Mutating a nanobody against the archaeal protein LFW35_00020

The target is protein LFW35_00020 from Archaea, or possibly one domain of it.

Target sequence: MRNIIKFLLESGLVGGAFSGKTGEYLVRLARWQIEERLGEKVAPPKKPEDSLLQKNMGAFVTLHAFKPRELRGCIGYIEPIMPLEKTVRECALHSAFGDSRFMPLEKSELSNTVVEVSVLTLPEIIEVKSPKEYLKKIEIGKDGLVLEAGHYRGVFLPQVPVEQKWNVEEYLCELCGKAGADADCWLAQDVKVYKFQTHIFSEEKPNGKVMKES

Starting nanobody, numbered sequentially rather than by an antibody scheme: QVQLVESGGGLVQAGDSLRLSCAASGRSFIFYDMGWFRQALGKEREFVAVITALGGSTYYTDSVKGRFTISRDNAKNTVYLQMNSLKPEDTAVYYCARRDLFISGPMTSEENYHYWGQGTQVTVSS

Folding the sequences together gives this model.
Amino acid sequence: MRNIIKFLLESGLVGGAFSGKTGEYLVRLARWQIEERLGEKVAPPKKPEDSLLQKNMGAFVTLHAFKPRELRGCIGYIEPIMPLEKTVRECALHSAFGDSRFMPLEKSELSNTVVEVSVLTLPEIIEVKSPKEYLKKIEIGKDGLVLEAGHYRGVFLPQVPVEQKWNVEEYLCELCGKAGADADCWLAQDVKVYKFQTHIFSEEKPNGKVMKES
Amino acid sequence: QVQLVESGGGLVQAGDSLRLSCAASGRSFIFYDMGWFRQALGKEREFVAVITALGGSTYYTDSVKGRFTISRDNAKNTVYLQMNSLKPEDTAVYYCARRDLFISGPMTSEENYHYWGQGTQVTVSS
Repeated sequence: MRNIIKFLLESGLVGGAFSGKTGEYLVRLARWQIEERLGEKVAPPKKPEDSLLQKNMGAFVTLHAFKPRELRGCIGYIEPIMPLEKTVRECALHSAFGDSRFMPLEKSELSNTVVEVSVLTLPEIIEVKSPKEYLKKIEIGKDGLVLEAGHYRGVFLPQVPVEQKWNVEEYLCELCGKAGADADCWLAQDVKVYKFQTHIFSEEKPNGKVMKES
Repeated sequence: QVQLVESGGGLVQAGDSLRLSCAASGRSFIFYDMGWFRQALGKEREFVAVITALGGSTYYTDSVKGRFTISRDNAKNTVYLQMNSLKPEDTAVYYCARRDLFISGPMTSEENYHYWGQGTQVTVSS
């Protein structure tokens, strides 16, 4: 039995179909890569049998201090330019040691560091008959947005409107401004809005159980 | 490592047509906006056309609208510029460039195009 949904999931074109084992592996792989670089004697995580690991996919690795809770590094490749496994390994190293906002991670920080991996979906057009339909088809906290208004392009990741406490209308207005267009450009008939999601797997606590956020 | 290689330039007479090609190496061509820029002798490089990664929308500088058509073939990792009704003022080195679809800002600004070809000369005689 084959259908378009199964094909899209196998090709990596539709987000959301990661097994819990694959998500856990990616988080443990990210932590392991950082630990190895810091000279820790730790075994690599056991690789699951999942073809998605070899698919080209975009991803982010995010590091937080656990107590107090705060950002410690976040680097990603949004473009799916290399296999997901390699993307996660490289992003882990960059987030720990190459994020210019922070000093390189030190070995003593490992016990207070939480690792998170985000995998990105390909943006899909939001089909609307009128601009007001966007208000029903965009979900704050779930949907990242790409806007095209003429030659202007605006992009926000899904966490931005949550952090800013925007409703959907504010999200769209701010997205237009991010693109360099008028704040109300999303009301025009010739504007295109796309949505994408992230699939987020995070340690509950440093080196702890890996949870999928929904 | 990404490489962009333009071809199809040459010497033509006013009114003629010419088709430029840009072959892109590397993976994931479908995730990039592809643009053409040009630089006439003694002038700054200027935007000509872009075709977007999402949906294939096209945008042109005013002086080429209706005469030039940008297109892409994702199976061949190639972008094209069909140039019709060429004028002497179209004489320039034409550059292929690409930008990431997730970058905000105008697609007509060269500052967000991170990879550039070496250019191909187009000369239009009167």

All structures and changes in binding described here come from prediction, and none from experiment.

The first design, R27M+D100G, ranks higher than the starting nanobody. In the binder's CDR3 loop, D100 sits near the target's E79, pairing two negative charges, and glycine removes one of them. In CDR1, R27 only grazes target N56, I81 and M82, and methionine finds no steady partner here. Binder Y32 also gains packing on target I81, and binder M107 on target E148. Relief of repulsion is a plausible cause, though the mutations are not tested separately. Both are kept, and this design becomes the reference, the best so far, on which the next is built.

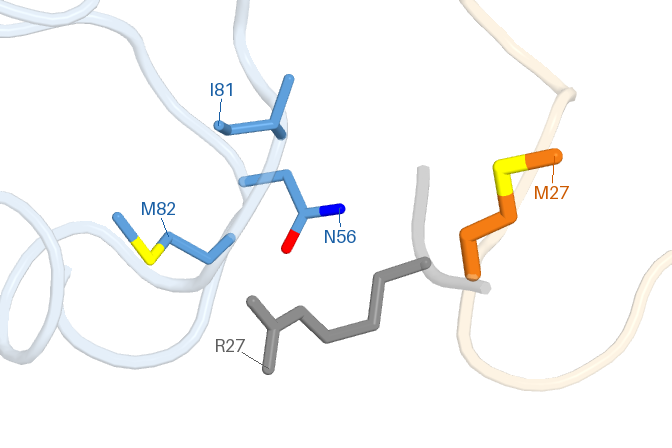
R27M near target N56, I81 and M82, with the old side chain in gray, the new one in orange and target residues in blue. Only one of the repeated predictions is pictured each time, with dashes for its possible hydrogen bonds; only those that persist from model to model count as bonds in the text.

G100S+S104I, both in CDR3, ranks far lower than the reference. Binder S104 normally hydrogen bonds to the backbone of target V155 and rests against K178, while G100 hardly meets the target. The variant has no reliable predicted pose, so its contacts are unknown. Isoleucine is bulkier than serine and lacks its hydroxyl, but losing glycine's flexibility could also matter.

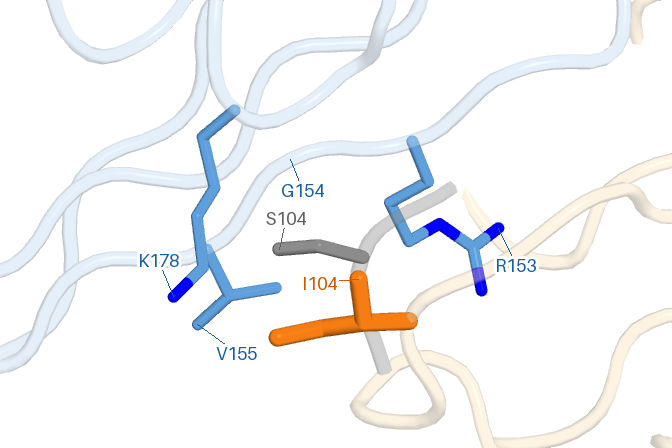
S104I with target R153, G154, V155 and K178.

With M107Y in CDR3, the design ranks lower. The methionine lies against target E148, H151 and R153 and makes a backbone hydrogen bond with H151. Tyrosine keeps most of this but trades the E148 packing for a hydrogen bond, and binder G100 gains a backbone bond to target R153. Extra hydrogen bonds need not help, since polar groups must give up water to form them, and a rigid ring may fit less well than a flexible chain.

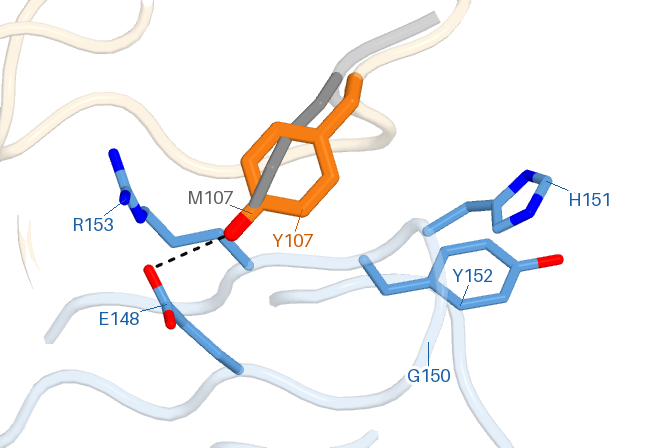
M107Y with target E148, G150, H151, Y152 and R153.

I103W+S104E falls far below the reference and cannot be placed on the target with confidence. In the reference, CDR3 residue I103 only brushes target R153 and V155, but light contact does not guarantee room for tryptophan. Glutamate might seem a good partner for target K178, yet it cannot donate a hydrogen bond as serine can. Either mutation could be responsible.

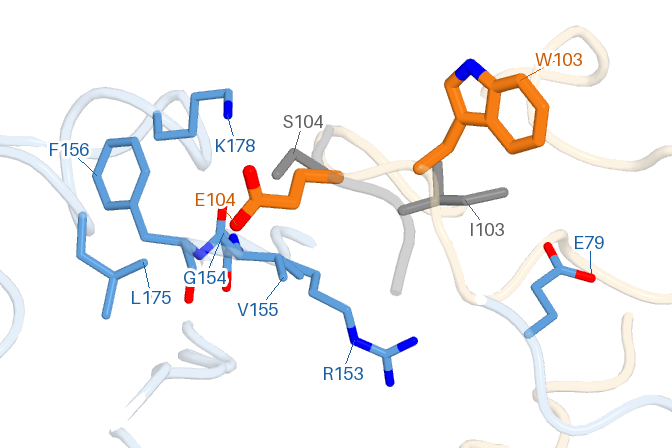
I103W+S104E laid onto the reference pose, with target E79, R153, G154, V155, F156, L175 and K178.

In the same stretch, I103L+G105D also ranks far lower, again without a dependable pose. Binder G105 pairs backbone to backbone with target R153, which lies in a strand. Such a close approach may leave little space for a side chain, even one opposite in charge to the arginine. That makes aspartate a likelier culprit than the conservative leucine, though this design cannot separate them.

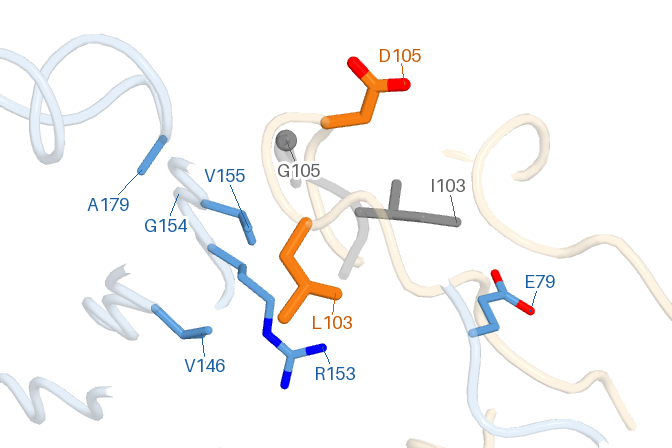
I103L+G105D laid onto the reference pose, with target E79, V146, R153, G154, V155 and A179.

The next design, Y32V+R99D, ranks lower. In CDR3, aspartate turns a like-charge encounter with target R153 into a salt bridge. In CDR1, however, the short valine loses the tyrosine's packing on target I81. A backbone bond to R153 also shifts from binder L101 to G100. The lost packing or a shifted loop may outweigh the better charge pairing.

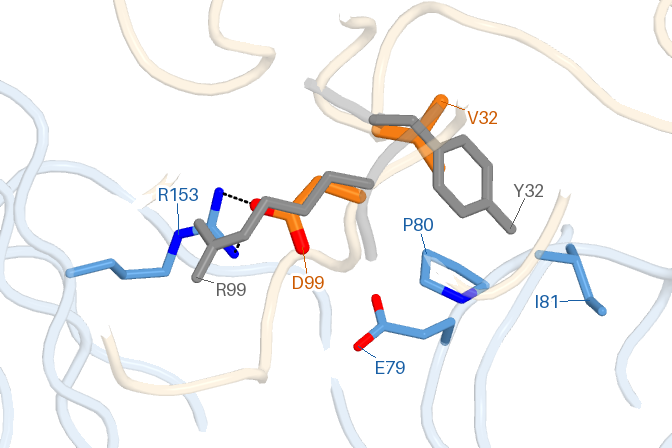
Y32V+R99D with target E79, P80, I81 and R153.

D33E adds a single methylene in CDR1, and the design ranks far lower. Both acids form a salt bridge with target R153, and the one packing loss is elsewhere, between binder L54 and target V146. The longer side chain may nudge the binder out of register, but the contacts do not explain so large a drop.

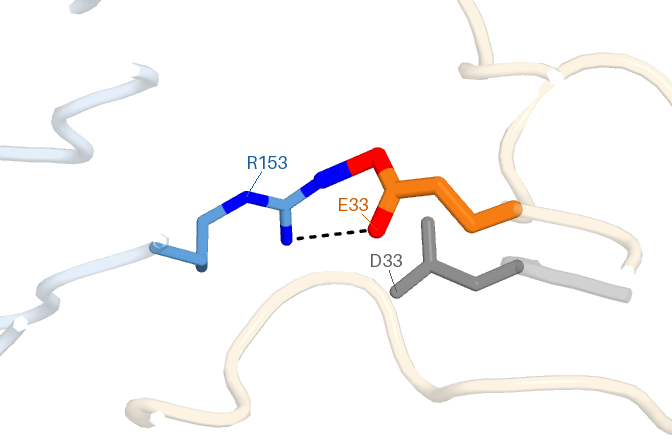
D33E with target R153.

A much lower rank follows G105R+T108F in CDR3. In the reference, G105 makes its backbone bond with target R153 and T108 leans on target H151; the variant's placement is too uncertain to compare. Arginine would bring bulk and positive charge next to R153, and phenylalanine might crowd H151. Both designs that replace G105 fare badly, though each carries a second mutation.

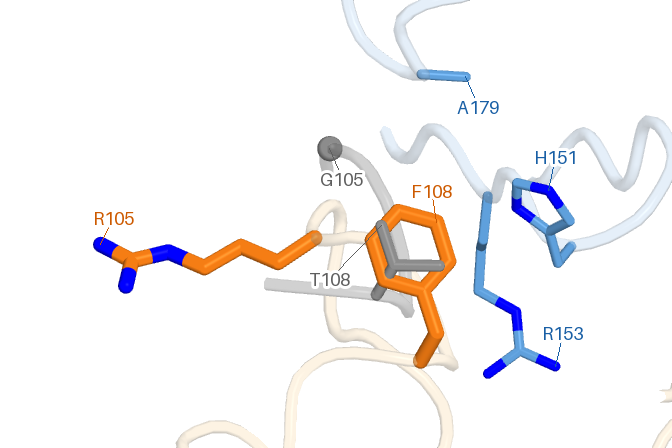
G105R+T108F with target H151, R153 and A179.

G55P, in CDR2, ranks lower. Glycine scarcely reaches target K192 and Y194, whereas proline packs against K192, and binder T52 gains a hydrogen bond to target E148. The neighbouring binder L54, however, loses target V146, as it does with D33E. Proline restricts the backbone and may pull this leucine from its hydrophobic seat.

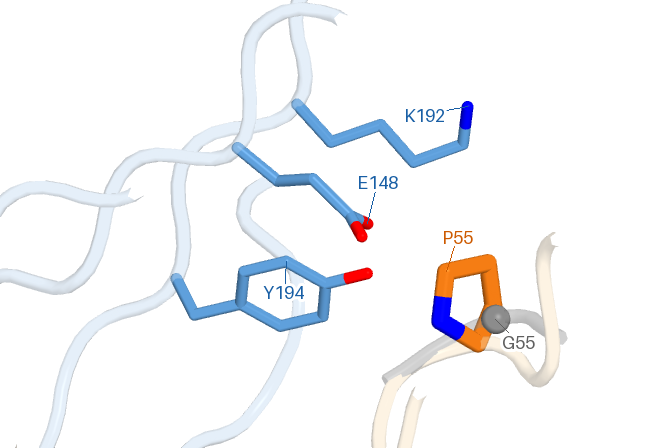
G55P with target E148, K192 and Y194.

D33G+Y59D ranks far below the reference, and no trustworthy complex emerges. Glycine deletes the acid that pairs with target R153. In CDR2, aspartate replaces a tyrosine that covers target G150 and H151 and hydrogen bonds to the G150 backbone. Removing both sets of interactions probably explains the fall, in unknown proportions.

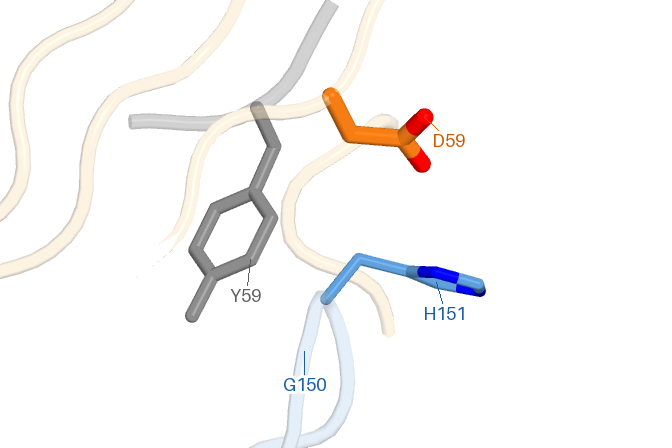
Y59D with target G150 and H151.

The design with Y59L+P106Q ranks lower. Leucine still packs against target G150 and H151 but cannot make the tyrosine's hydrogen bond. In CDR3, glutamine keeps proline's contact with target Y152 and adds packing and a hydrogen bond to H151. Binder I30 now touches target F7, and binder F31 reaches target L8 and L13. These gains may fail to repay the loss of the hydroxyl or of proline's rigidity.

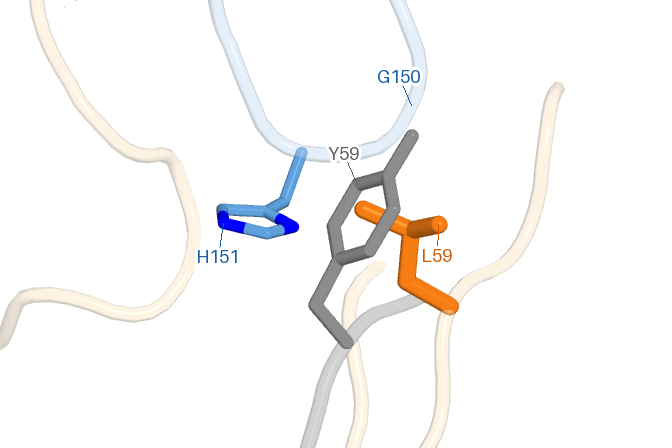
Y59L with target G150 and H151.

F102W+I103L comes out lower too. In CDR3, F102 nestles among target I78, E79, P80, P123, V155 and F196, a largely hydrophobic pocket. Tryptophan reaches target L120 but gives up E79 and P80, while leucine stays as peripheral as isoleucine. Binder Y32 and M107 also lose target I81 and E148, respectively, so the larger ring may reseat the binder. Since I103L is compatible with a pose here, suspicion grows about G105D in the earlier pair.

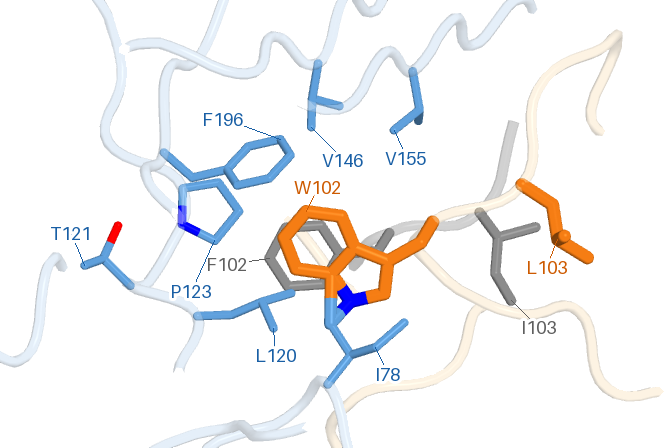
F102W+I103L with target I78, L120, T121, P123, V146, V155 and F196.

F31Y+L101I ranks higher. In CDR1, tyrosine keeps the ring's packing on target P80 and L122 and also reaches N56. In CDR3, isoleucine holds on to target P123 and adds P80, and its backbone bonds to target E79 where leucine's bonded to R153. A snugger fit around the target loop carrying E79 and P80 may be the reason, though the credit belongs to the pair. Both mutations enter the new reference.

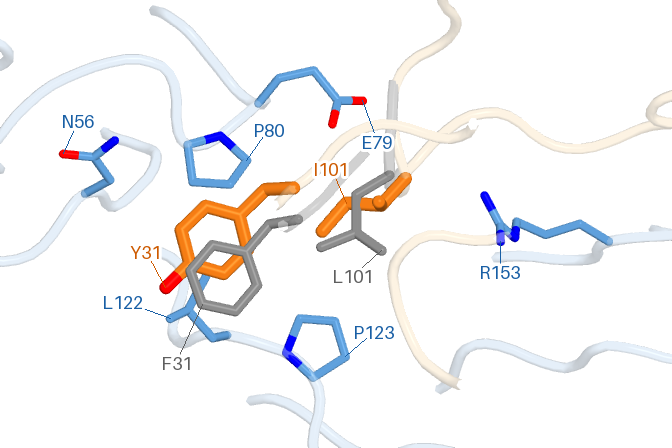
F31Y+L101I with target N56, E79, P80, L122, P123 and R153.

M107L ranks about level with this reference and is not kept. Leucine preserves the backbone bond and packing with target H151 but loses E148 and R153, and binder P106 comes off target Y152. Those lost contacts apparently contribute little, or are offset in some unseen way.

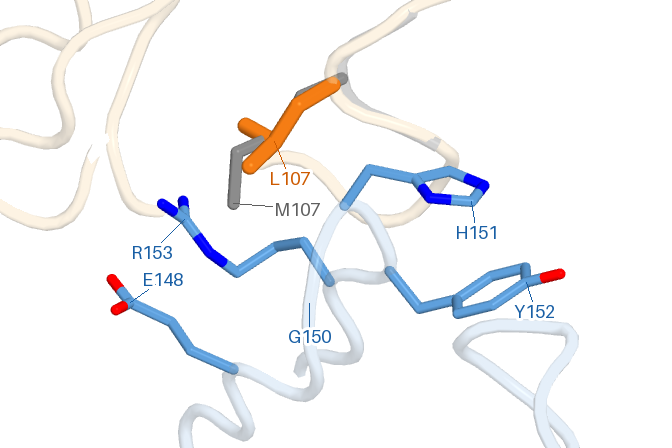
M107L with target E148, G150, H151, Y152 and R153.

Y32F removes a hydroxyl from CDR1, and the design ranks higher. Where tyrosine rests on target I81, phenylalanine lies across E79, P80 and I81. With no polar tip to accommodate, the ring can probably settle more closely against this loop, which also fits the loss of contact seen with the smaller valine. This design becomes the reference.

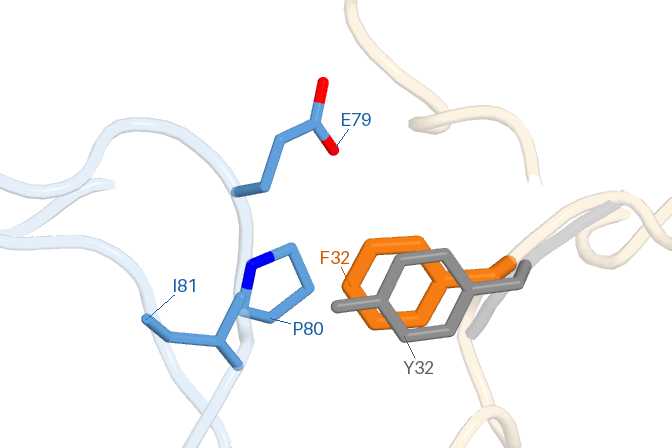
Y32F with target E79, P80 and I81.

Tried again with F32 in place, M107L leaves the rank essentially unchanged. Leucine once more holds target H151 while letting go of E148 and R153, and binder P106 loses target Y152. Binder D33 is also no longer close to the like charge of target E148, with no evident net benefit. Methionine stays.

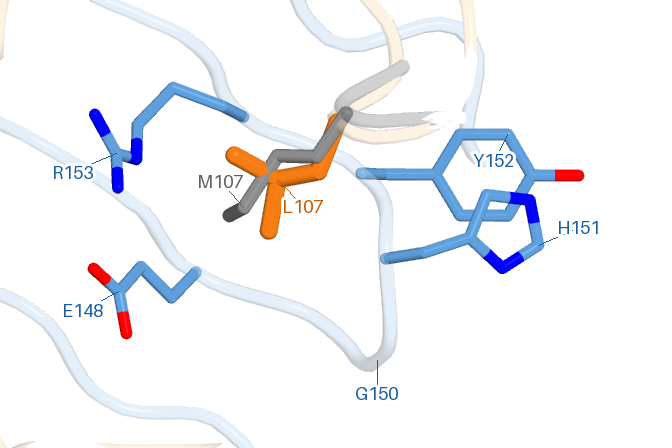
M107L in the design carrying F32, with target E148, G150, H151, Y152 and R153.

The best design overall is R27M+F31Y+Y32F+D100G+L101I. It ranks far higher than the start and has a confidently predicted interface, in which binder M27 now rests on target I81.

Final sequence: QVQLVESGGGLVQAGDSLRLSCAASGMSFIYFDMGWFRQALGKEREFVAVITALGGSTYYTDSVKGRFTISRDNAKNTVYLQMNSLKPEDTAVYYCARRGIFISGPMTSEENYHYWGQGTQVTVSS

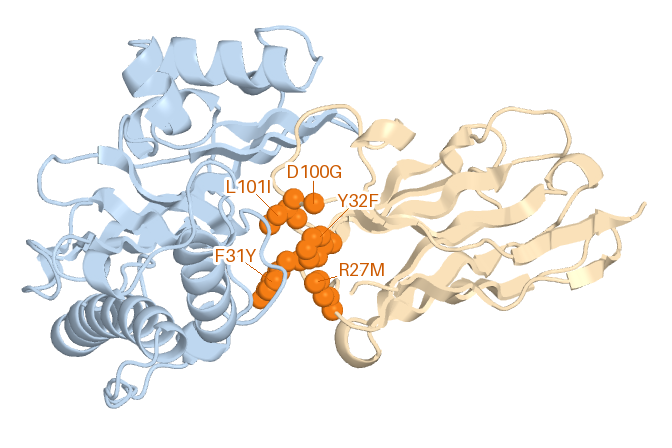
The whole final complex, with the target in pale blue, the binder in pale orange and side chains that differ from the start as orange spheres.

Against this target, the predictions favor close, mostly nonpolar packing around its I78 to I81 loop and nearby L122 and P123. The binder supplies this with aromatic rings at 31 and 32, preferably phenylalanine at 32, together with I101 and F102. Glycine at 100 avoids placing an acid beside target E79. Around the target's G150 to V155 stretch, they favor aspartate specifically at binder position 33, tyrosine at 59, and the small S104 and G105, which hydrogen bond to the target backbone. Position 107 accepts methionine or leucine more readily than tyrosine, and glycine at 55 seems to help keep L54 against target V146.

The predictions argue against lengthening D33 or putting proline at 55 and, on the weaker evidence of paired mutations, against shrinking residue 32, replacing Y59, enlarging F102, or adding bulk or charge at 104 and 105. They favor modest refinements of existing packing over new hydrogen bonds or salt bridges gained at its expense.